Mutations in a minibinder against Jimgerdemannia flammicorona NLR family, CARD domain-containing 3

The target sequence came from the protein NLR family, CARD domain-containing 3 of Jimgerdemannia flammicorona.

Target: MCSSVDNCIGEKGAIALADVLKMNTGLQNLNLEWNGVGEKGVIALADALKTNTGLQNLNLDYNGVGKKGVIALAEARIANKICL

Starting binder: EPEKEALLRIIDKKDKDTGRSKIFSGILSEDGKTYTFTFKSGDTLTLEAKDFEPIEPNVYKYKKPDKIDEIIDGNEIIKNEDIDEIEIYEIPQ

A model of the two together, with the target as the first chain:
Amino acid sequence: MCSSVDNCIGEKGAIALADVLKMNTGLQNLNLEWNGVGEKGVIALADALKTNTGLQNLNLDYNGVGKKGVIALAEARIANKICL
Amino acid sequence: EPEKEALLRIIDKKDKDTGRSKIFSGILSEDGKTYTFTFKSGDTLTLEAKDFEPIEPNVYKYKKPDKIDEIIDGNEIIKNEDIDEIEIYEIPQ
């Protein structure tokens, strides 16, 4: 998916989106499937989700989450219950 | 023991070099014998804890990949032949 499209947000884009999520609590659903988020991007998103209470559903399928990314997501779920 | 939350990570064979995977949330039963994961579709997957081996604290790897015929998440089907690894990350309480 990402390798065949020009519009992947990438790892840096995901980090920027994480910064937006720290301030924006109105977004409830975020689908980042096949967006090249990468492990560092997932870690940044997970960190934002520790304080963002508005997001209900997050799809990170096929993004190179990595082991450190999964651990970060698990830690974020302790703070806030987000449906993955 | 109270139920423990867990994350399920499924790595597709075509994505093993990229680390791309699907992530699902679920619960380890109070008796510690079964994990139940709920997909975005509302469908569930139940896996026996005895079929996993520990690889790190709170991290387990599925040791019987041939036991699963397919995983169904609404309209998406992941066939056993396409699965590279299945991992569980238990969330500390």
């Amino acid at each position: 998916m990402c390798s065949s499209v020009d519009n992947c947000i990438g790892e840096k884009g995901a980090i920027a989106l994480a910064d937006v999520l720290k301030m924006n609590t109105g977004l409830q659903n975020l689908n980042l499937e096949w967006n090249g988020v990468g492990e560092k991007g997932v870690i940044a998103l997970a960190d934002a989700l520790k304080t963002n209470t508005g997001l209900q559903n997050l799809n990170l399928d096929y993004n190179g989450v990595g082991k450190k990314g999964v651990i970060a997501l698990a830690e974020a779920r302790i703070a806030n219950k987000i449906c993955l | 023991e109270p139920e423990k939350e867990a994350l399920l990570r499924i790595i597709d064979k075509k994505d093993k070099d990229t680390g791309r995977s699907k992530i699902f949330s679920g619960i380890l039963s109070e008796d510690g014998k079964t994990y139940t994961f709920t997909f975005k579709s509302g469908d569930t997957l139940t896996l026996e804890a005895k079929d996993f081996e520990p690889i790190e604290p709170n991290v387990y790897k599925y040791k019987k990949p041939d036991k699963i015929d397919e995983i169904i998440d609404g309209n998406e089907i992941i066939k056993n032949e396409d699965i590279d690894e299945i991992e569980i990350y238990e969330i500390p309480q």

All structures and binding effects described here were predicted by computation, and none was measured.

1. The first design made the mutation E76V in the starting binder, which served as the initial baseline. E76 had hydrogen-bonded to target Y62. Relative to the baseline, E76V was predicted to leave complex formation essentially unaffected. V76 only grazed Y62, suggesting that the hydrogen bond had contributed little net benefit. The mutation was not kept.

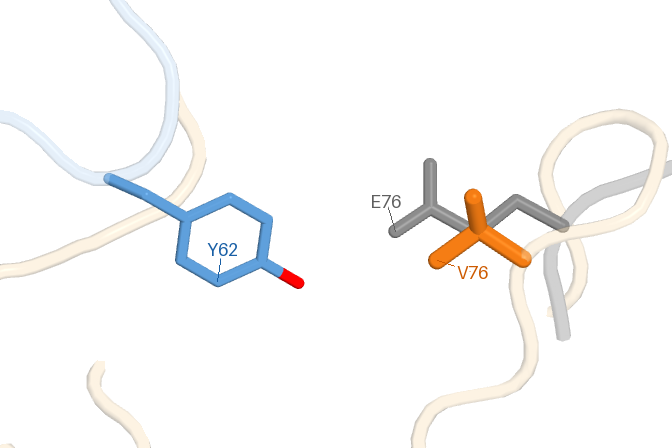
E76V beside target Y62, with the old side chain in gray, the new one in orange and the target in blue. Dashes in these pictures mark polar contacts in a single prediction; the discussion ignores those that don't recur across predictions.

2. S21E/K22T altered the binder's second strand, where S21 made a backbone-to-backbone hydrogen bond with target Y62, and K22 lay against Y62 and formed a salt bridge with target D61. This design was predicted to bind about as well as the baseline and was set aside. E21 kept the backbone pairing and added hydrogen bonds to the backbone of target V65 and G66, while T22 touched only D61, without a salt bridge. Gains and losses may have cancelled.

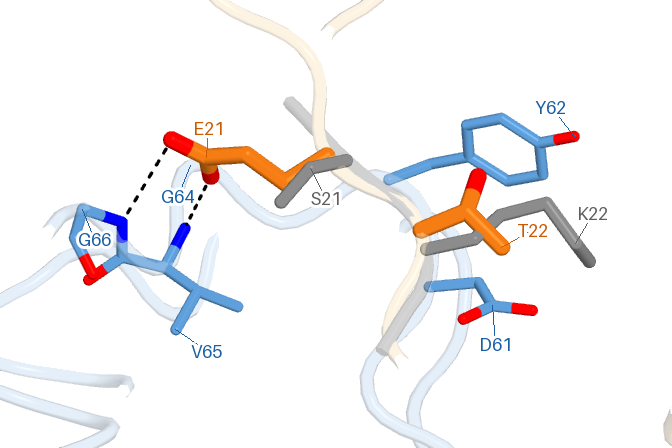
S21E/K22T with target D61, Y62, G64, V65 and G66.

3. D12F/R20W replaced an aspartate with no stable target contact and a loop arginine resting on target W34, Y62 and N63. The prediction was improved binding, and the pair entered the baseline. F12 packed against Y62, while W20 kept the arginine's partners and reached target M1. Added aromatic packing was a plausible cause, though neither mutation was tested alone here.

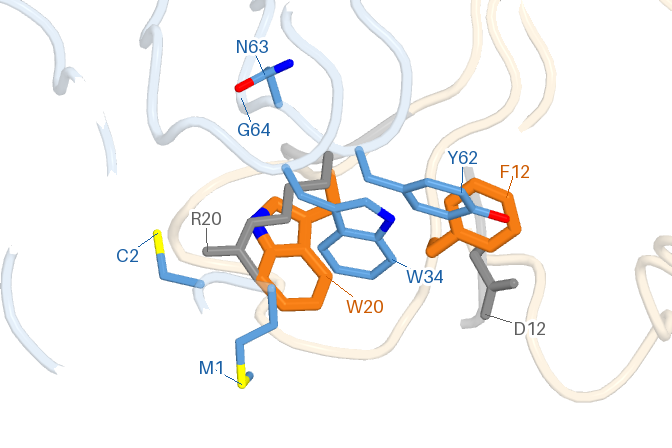
D12F/R20W with target M1, W34, Y62, N63 and their neighbors.

4. K22N removed the lysine that contacted target Y62 and paired with target D61. It amounted to a predicted upgrade and was carried forward. N22 still touched both residues and hydrogen-bonded to the Y62 backbone, while binder I23 gained contact with target V65 and V70, and binder S25 with target R77. The short amide may have let the strand settle more closely, outweighing the loss of salt bridges to D61 and of the backbone bond from binder S21 to Y62.

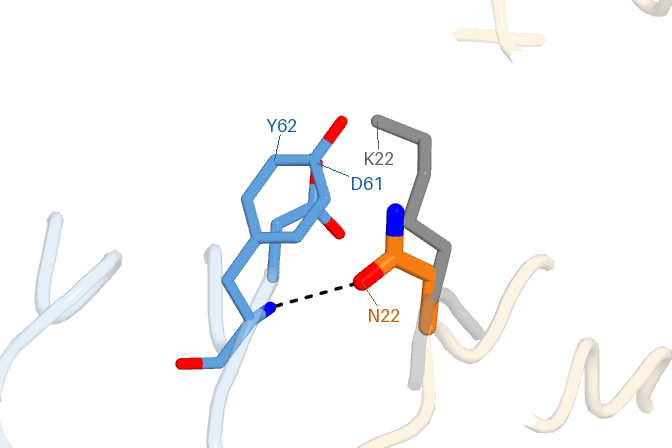
K22N with target D61 and Y62.

5. L7T/R9Q/E76D changed a leucine lying on target L73, A74 and L84, an arginine against target G66 and V70, and a glutamate near the like-charged target D61. Relative to the baseline, the modelled design seemed to disfavor complex formation and was dropped. T7 and Q9 reached only V70, while D76 hydrogen-bonded to target Y62 but sat near another acid, target E33. Reduced nonpolar coverage of the target helix probably contributed, although the mutations were not separated.

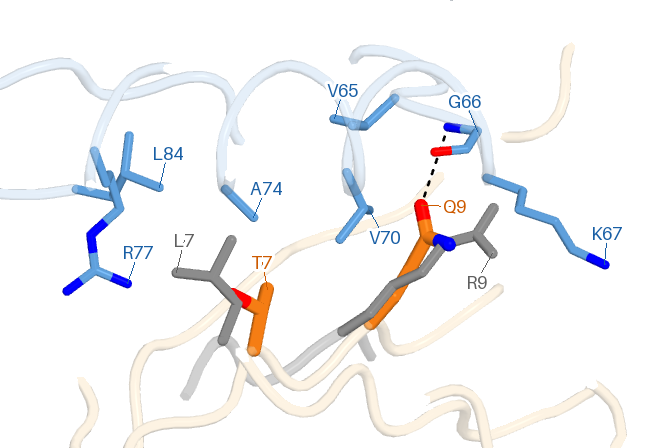
L7T/R9Q with target G66, V70, A74, L84 and nearby residues.

6. K40P replaced a loop lysine that hydrogen-bonded to the backbone of target L58 and L84 and leaned on target N59 and L84. It was predicted to bind far worse than the baseline and was discarded. No reliable bound arrangement emerged, so the new contacts were unknown. Proline has neither lysine's reach nor any hydrogen-bond donor, and it may also have distorted the loop.

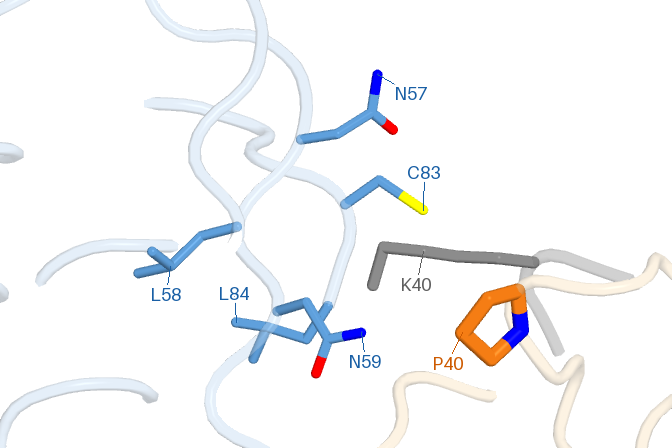
K40P laid onto the earlier design's pose, with target N57, L58, N59, C83 and L84.

7. W20R restored the original arginine in place of a tryptophan that by then touched target W34 and N63. The calculation indicated improved binding, making this the baseline. R20 contacted W34, N63 and target Y62 and hydrogen-bonded to the Y62 backbone, and binder S21 regained its own backbone bond there. Arginine apparently supplied both packing and a well-placed donor. This hinted that F12 had driven the gain in design 3, although position 22 had changed in between.

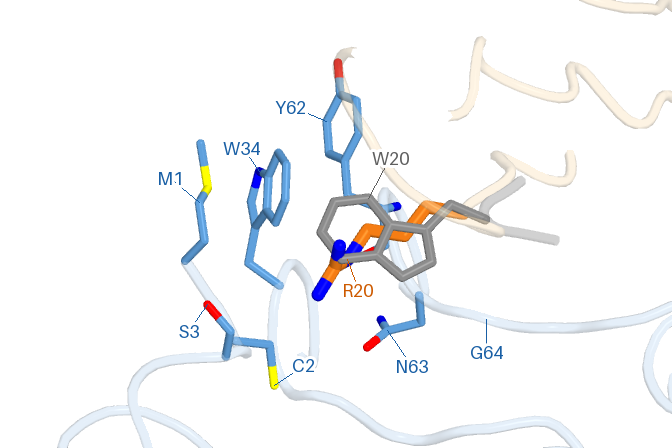
W20R with target W34, Y62, N63 and surrounding residues.

8. In G19A/E76R/I91L, the old glycine had skimmed target N63 and G64, the glutamate had bonded to target Y62 close to D61, and the isoleucine had covered target A74, R77 and I78. The combination was a predicted upgrade, and all three mutations were kept. R76 formed a salt bridge with D61 and lay against Y62. A19 and L91 retained their predecessors' contacts, and binder P92 came to rest on I78. Turning charge repulsion into attraction was the likeliest explanation, but E76R was not isolated.

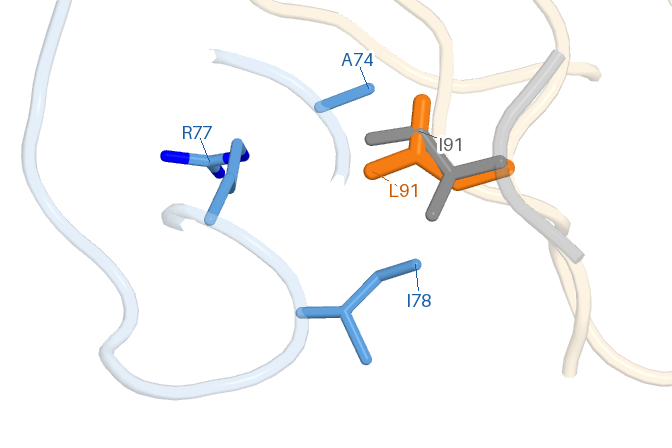
I91L with target A74, R77 and I78.

9. N22K put lysine back where asparagine touched target D61 and Y62 and bonded to the Y62 backbone. Relative to the baseline, it was predicted to disfavor complex formation, so N22 stayed. K22 exchanged the backbone bond for a salt bridge with D61, and binder R76 switched from D61 to target E33. As in design 4, the backbone bond appeared more valuable at this position than a charge pair.

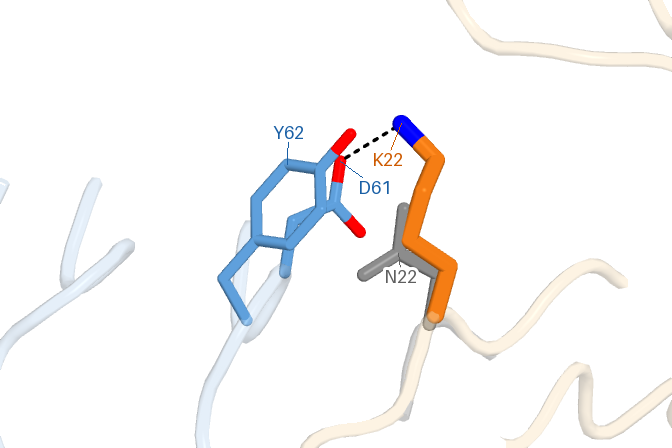
N22K with target D61 and Y62.

10. A19K lengthened a loop residue that only brushed target N63 and G64. The design was expected to bind about as well as the baseline, which remained in place. K19 made the same marginal contact, suggesting that its side chain found no useful partner.

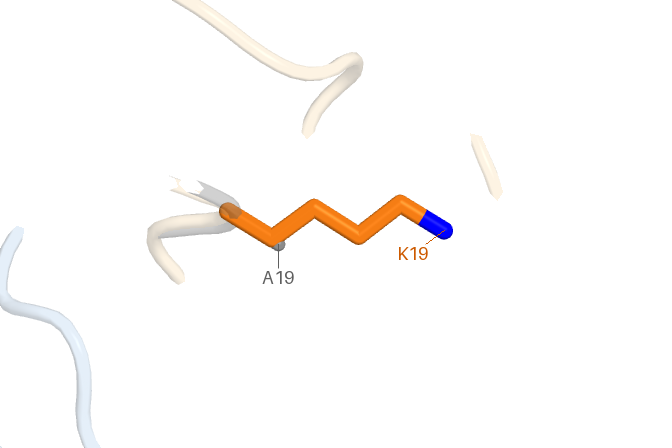
A19K, with no target residue near enough to be drawn.

11. N22Y/R76I replaced the asparagine bonded to the target Y62 backbone and the arginine paired with target D61. The computed result was severely impaired binding, and neither mutation was kept. Y22 hydrogen-bonded to Y62 but no longer to its backbone, I76 had no persistent target contact, and binder S21 lost a backbone bond to target N63. Either mutation could have been responsible.

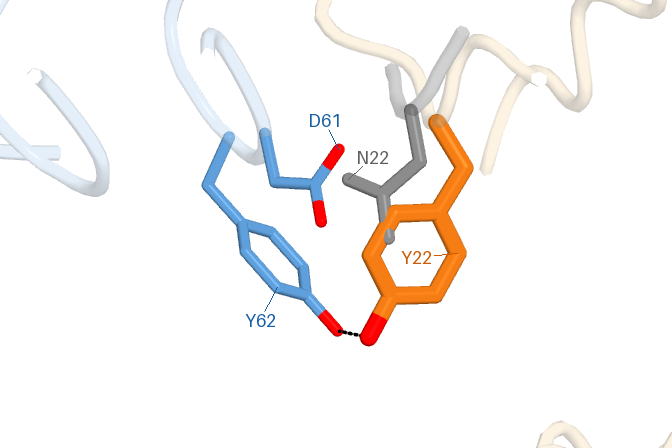
N22Y with target D61 and Y62.

12. I23A/S25D/L91F changed an isoleucine on target V65 and L73, a serine on target R77, and a leucine on target A74, R77 and I78. It was a large predicted downgrade and was rejected. The complex could not be modelled with confidence, leaving the cause open. Alanine may have left a hydrophobic gap, or phenylalanine may have crowded the helix, and an effect of D25 could not be excluded.

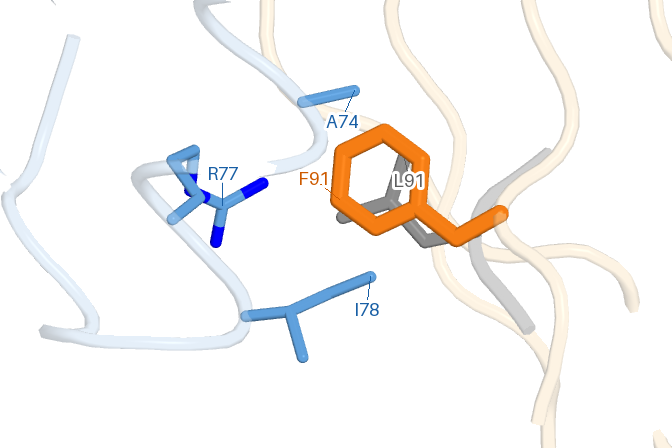
L91F with target A74, R77 and I78.

13. E5M/R9G/E56V replaced E5, salt-bridged to target R77 and K81; R9, lying on target G66 and V70; and E56, paired with target K67. Relative to the baseline, it was predicted to strongly disfavor complex formation and was not retained. No trustworthy placement of the binder was obtained. Losing the acidic partners of the target's basic residues was one plausible cause, and weakening of the binder's first strand by glycine was another.

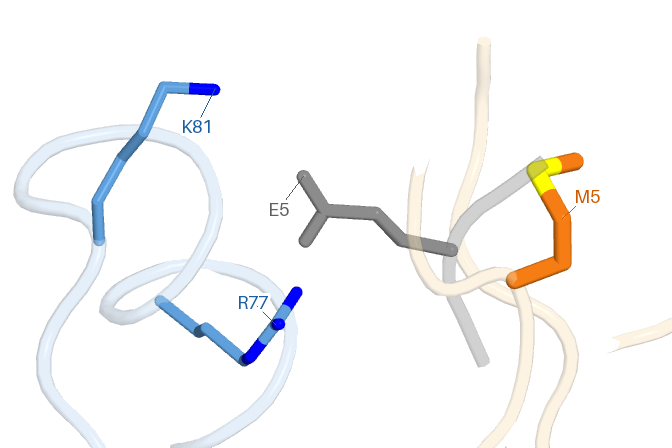
E5M with target R77 and K81.

14. N22Y alone replaced the asparagine that touched target D61 and bonded to the target Y62 backbone. It was predicted to bind far worse than the baseline and was dropped. Y22 again bonded to Y62 without engaging its backbone, and binder S25 left target R77, although binder A19 gained a backbone bond to target V65. The bulky ring may have shifted the strand, and this mutation could by itself have accounted for design 11.

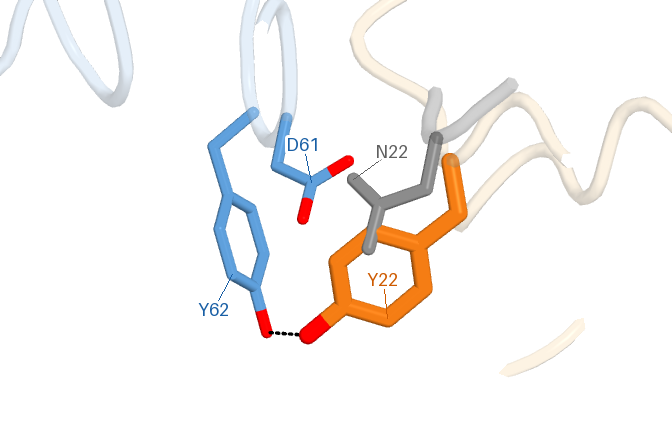
N22Y beside target D61 and Y62.

15. S25Y enlarged a serine that rested against target R77. Modelling gave essentially unaltered binding, and S25 was retained. Y25 also lay on R77 and gained no other partner, so the site seemed to tolerate a ring without rewarding it.

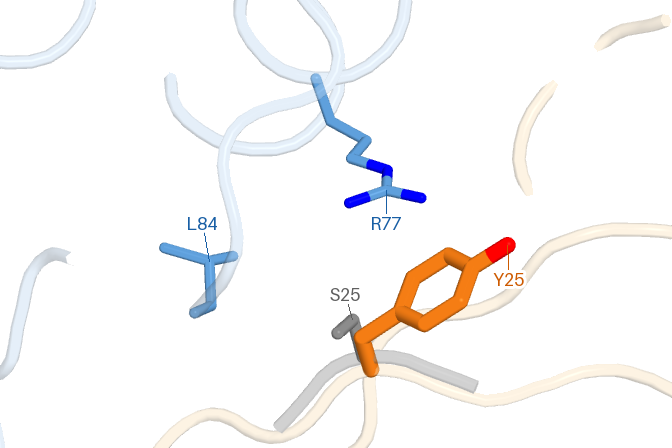
S25Y with target R77 and L84.

16. N22L substituted a nonpolar residue of similar size for the asparagine that touched target D61 and bonded to the target Y62 backbone. It was a large downgrade in predicted binding and was not adopted. L22 touched both residues but made no hydrogen bond. Binder R20 also lost its bond to the Y62 backbone, and binder S25 left target R77. Asparagine's advantage therefore seemed to depend on its polar amide rather than on size alone.

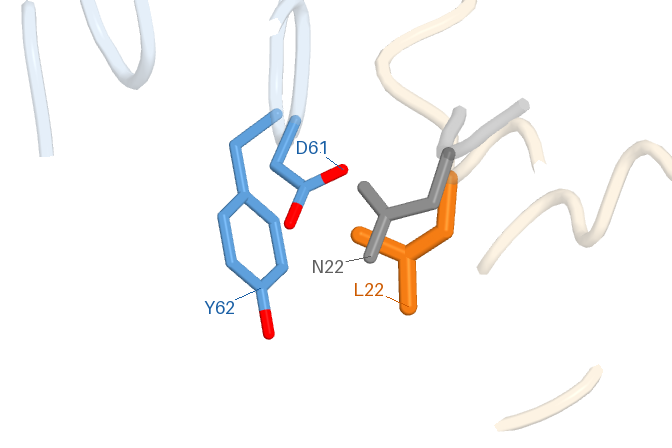
N22L with target D61 and Y62.

The best design overall was design 8, which carried D12F/G19A/K22N/E76R/I91L relative to the starting binder. It was predicted to bind far better than the start, with a confidently modelled interface.

Final binder: EPEKEALLRIIFKKDKDTARSNIFSGILSEDGKTYTFTFKSGDTLTLEAKDFEPIEPNVYKYKKPDKIDEIIDGNRIIKNEDIDEIEIYELPQ

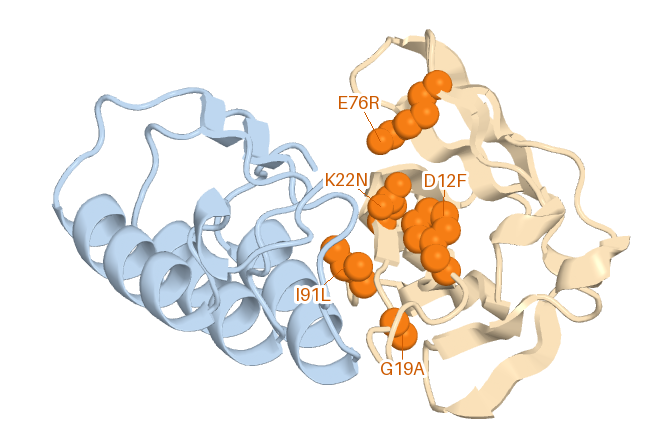
The final complex, with the target in pale blue, the binder in pale orange and the side chains that differ from the start as orange spheres.

The predictions favored a binder that hydrogen-bonded to the target's loop backbone at Y62 and N63, through R20, the backbone of S21 and N22. The clearest preference was for asparagine at binder position 22, over lysine and especially over tyrosine or leucine. Arginine was preferred to tryptophan at position 20. An aromatic residue at position 12 against target Y62 and a positive one at position 76 beside target D61 also appeared favorable, although both arrived with other mutations.

Along the target helix and its flanks, the predictions favored keeping aliphatic side chains at binder positions 7, 23 and 91, the long arginine at 9, and acids at 5 and 56 facing target R77, K81 and K67. That evidence came from combined mutations only. Positions 19 and 25 accepted larger residues without benefit. The changes to avoid were proline in place of binder K40, loss of the amide at position 22, and combinations that thinned the packing on the helix or removed the partners of its positive charges.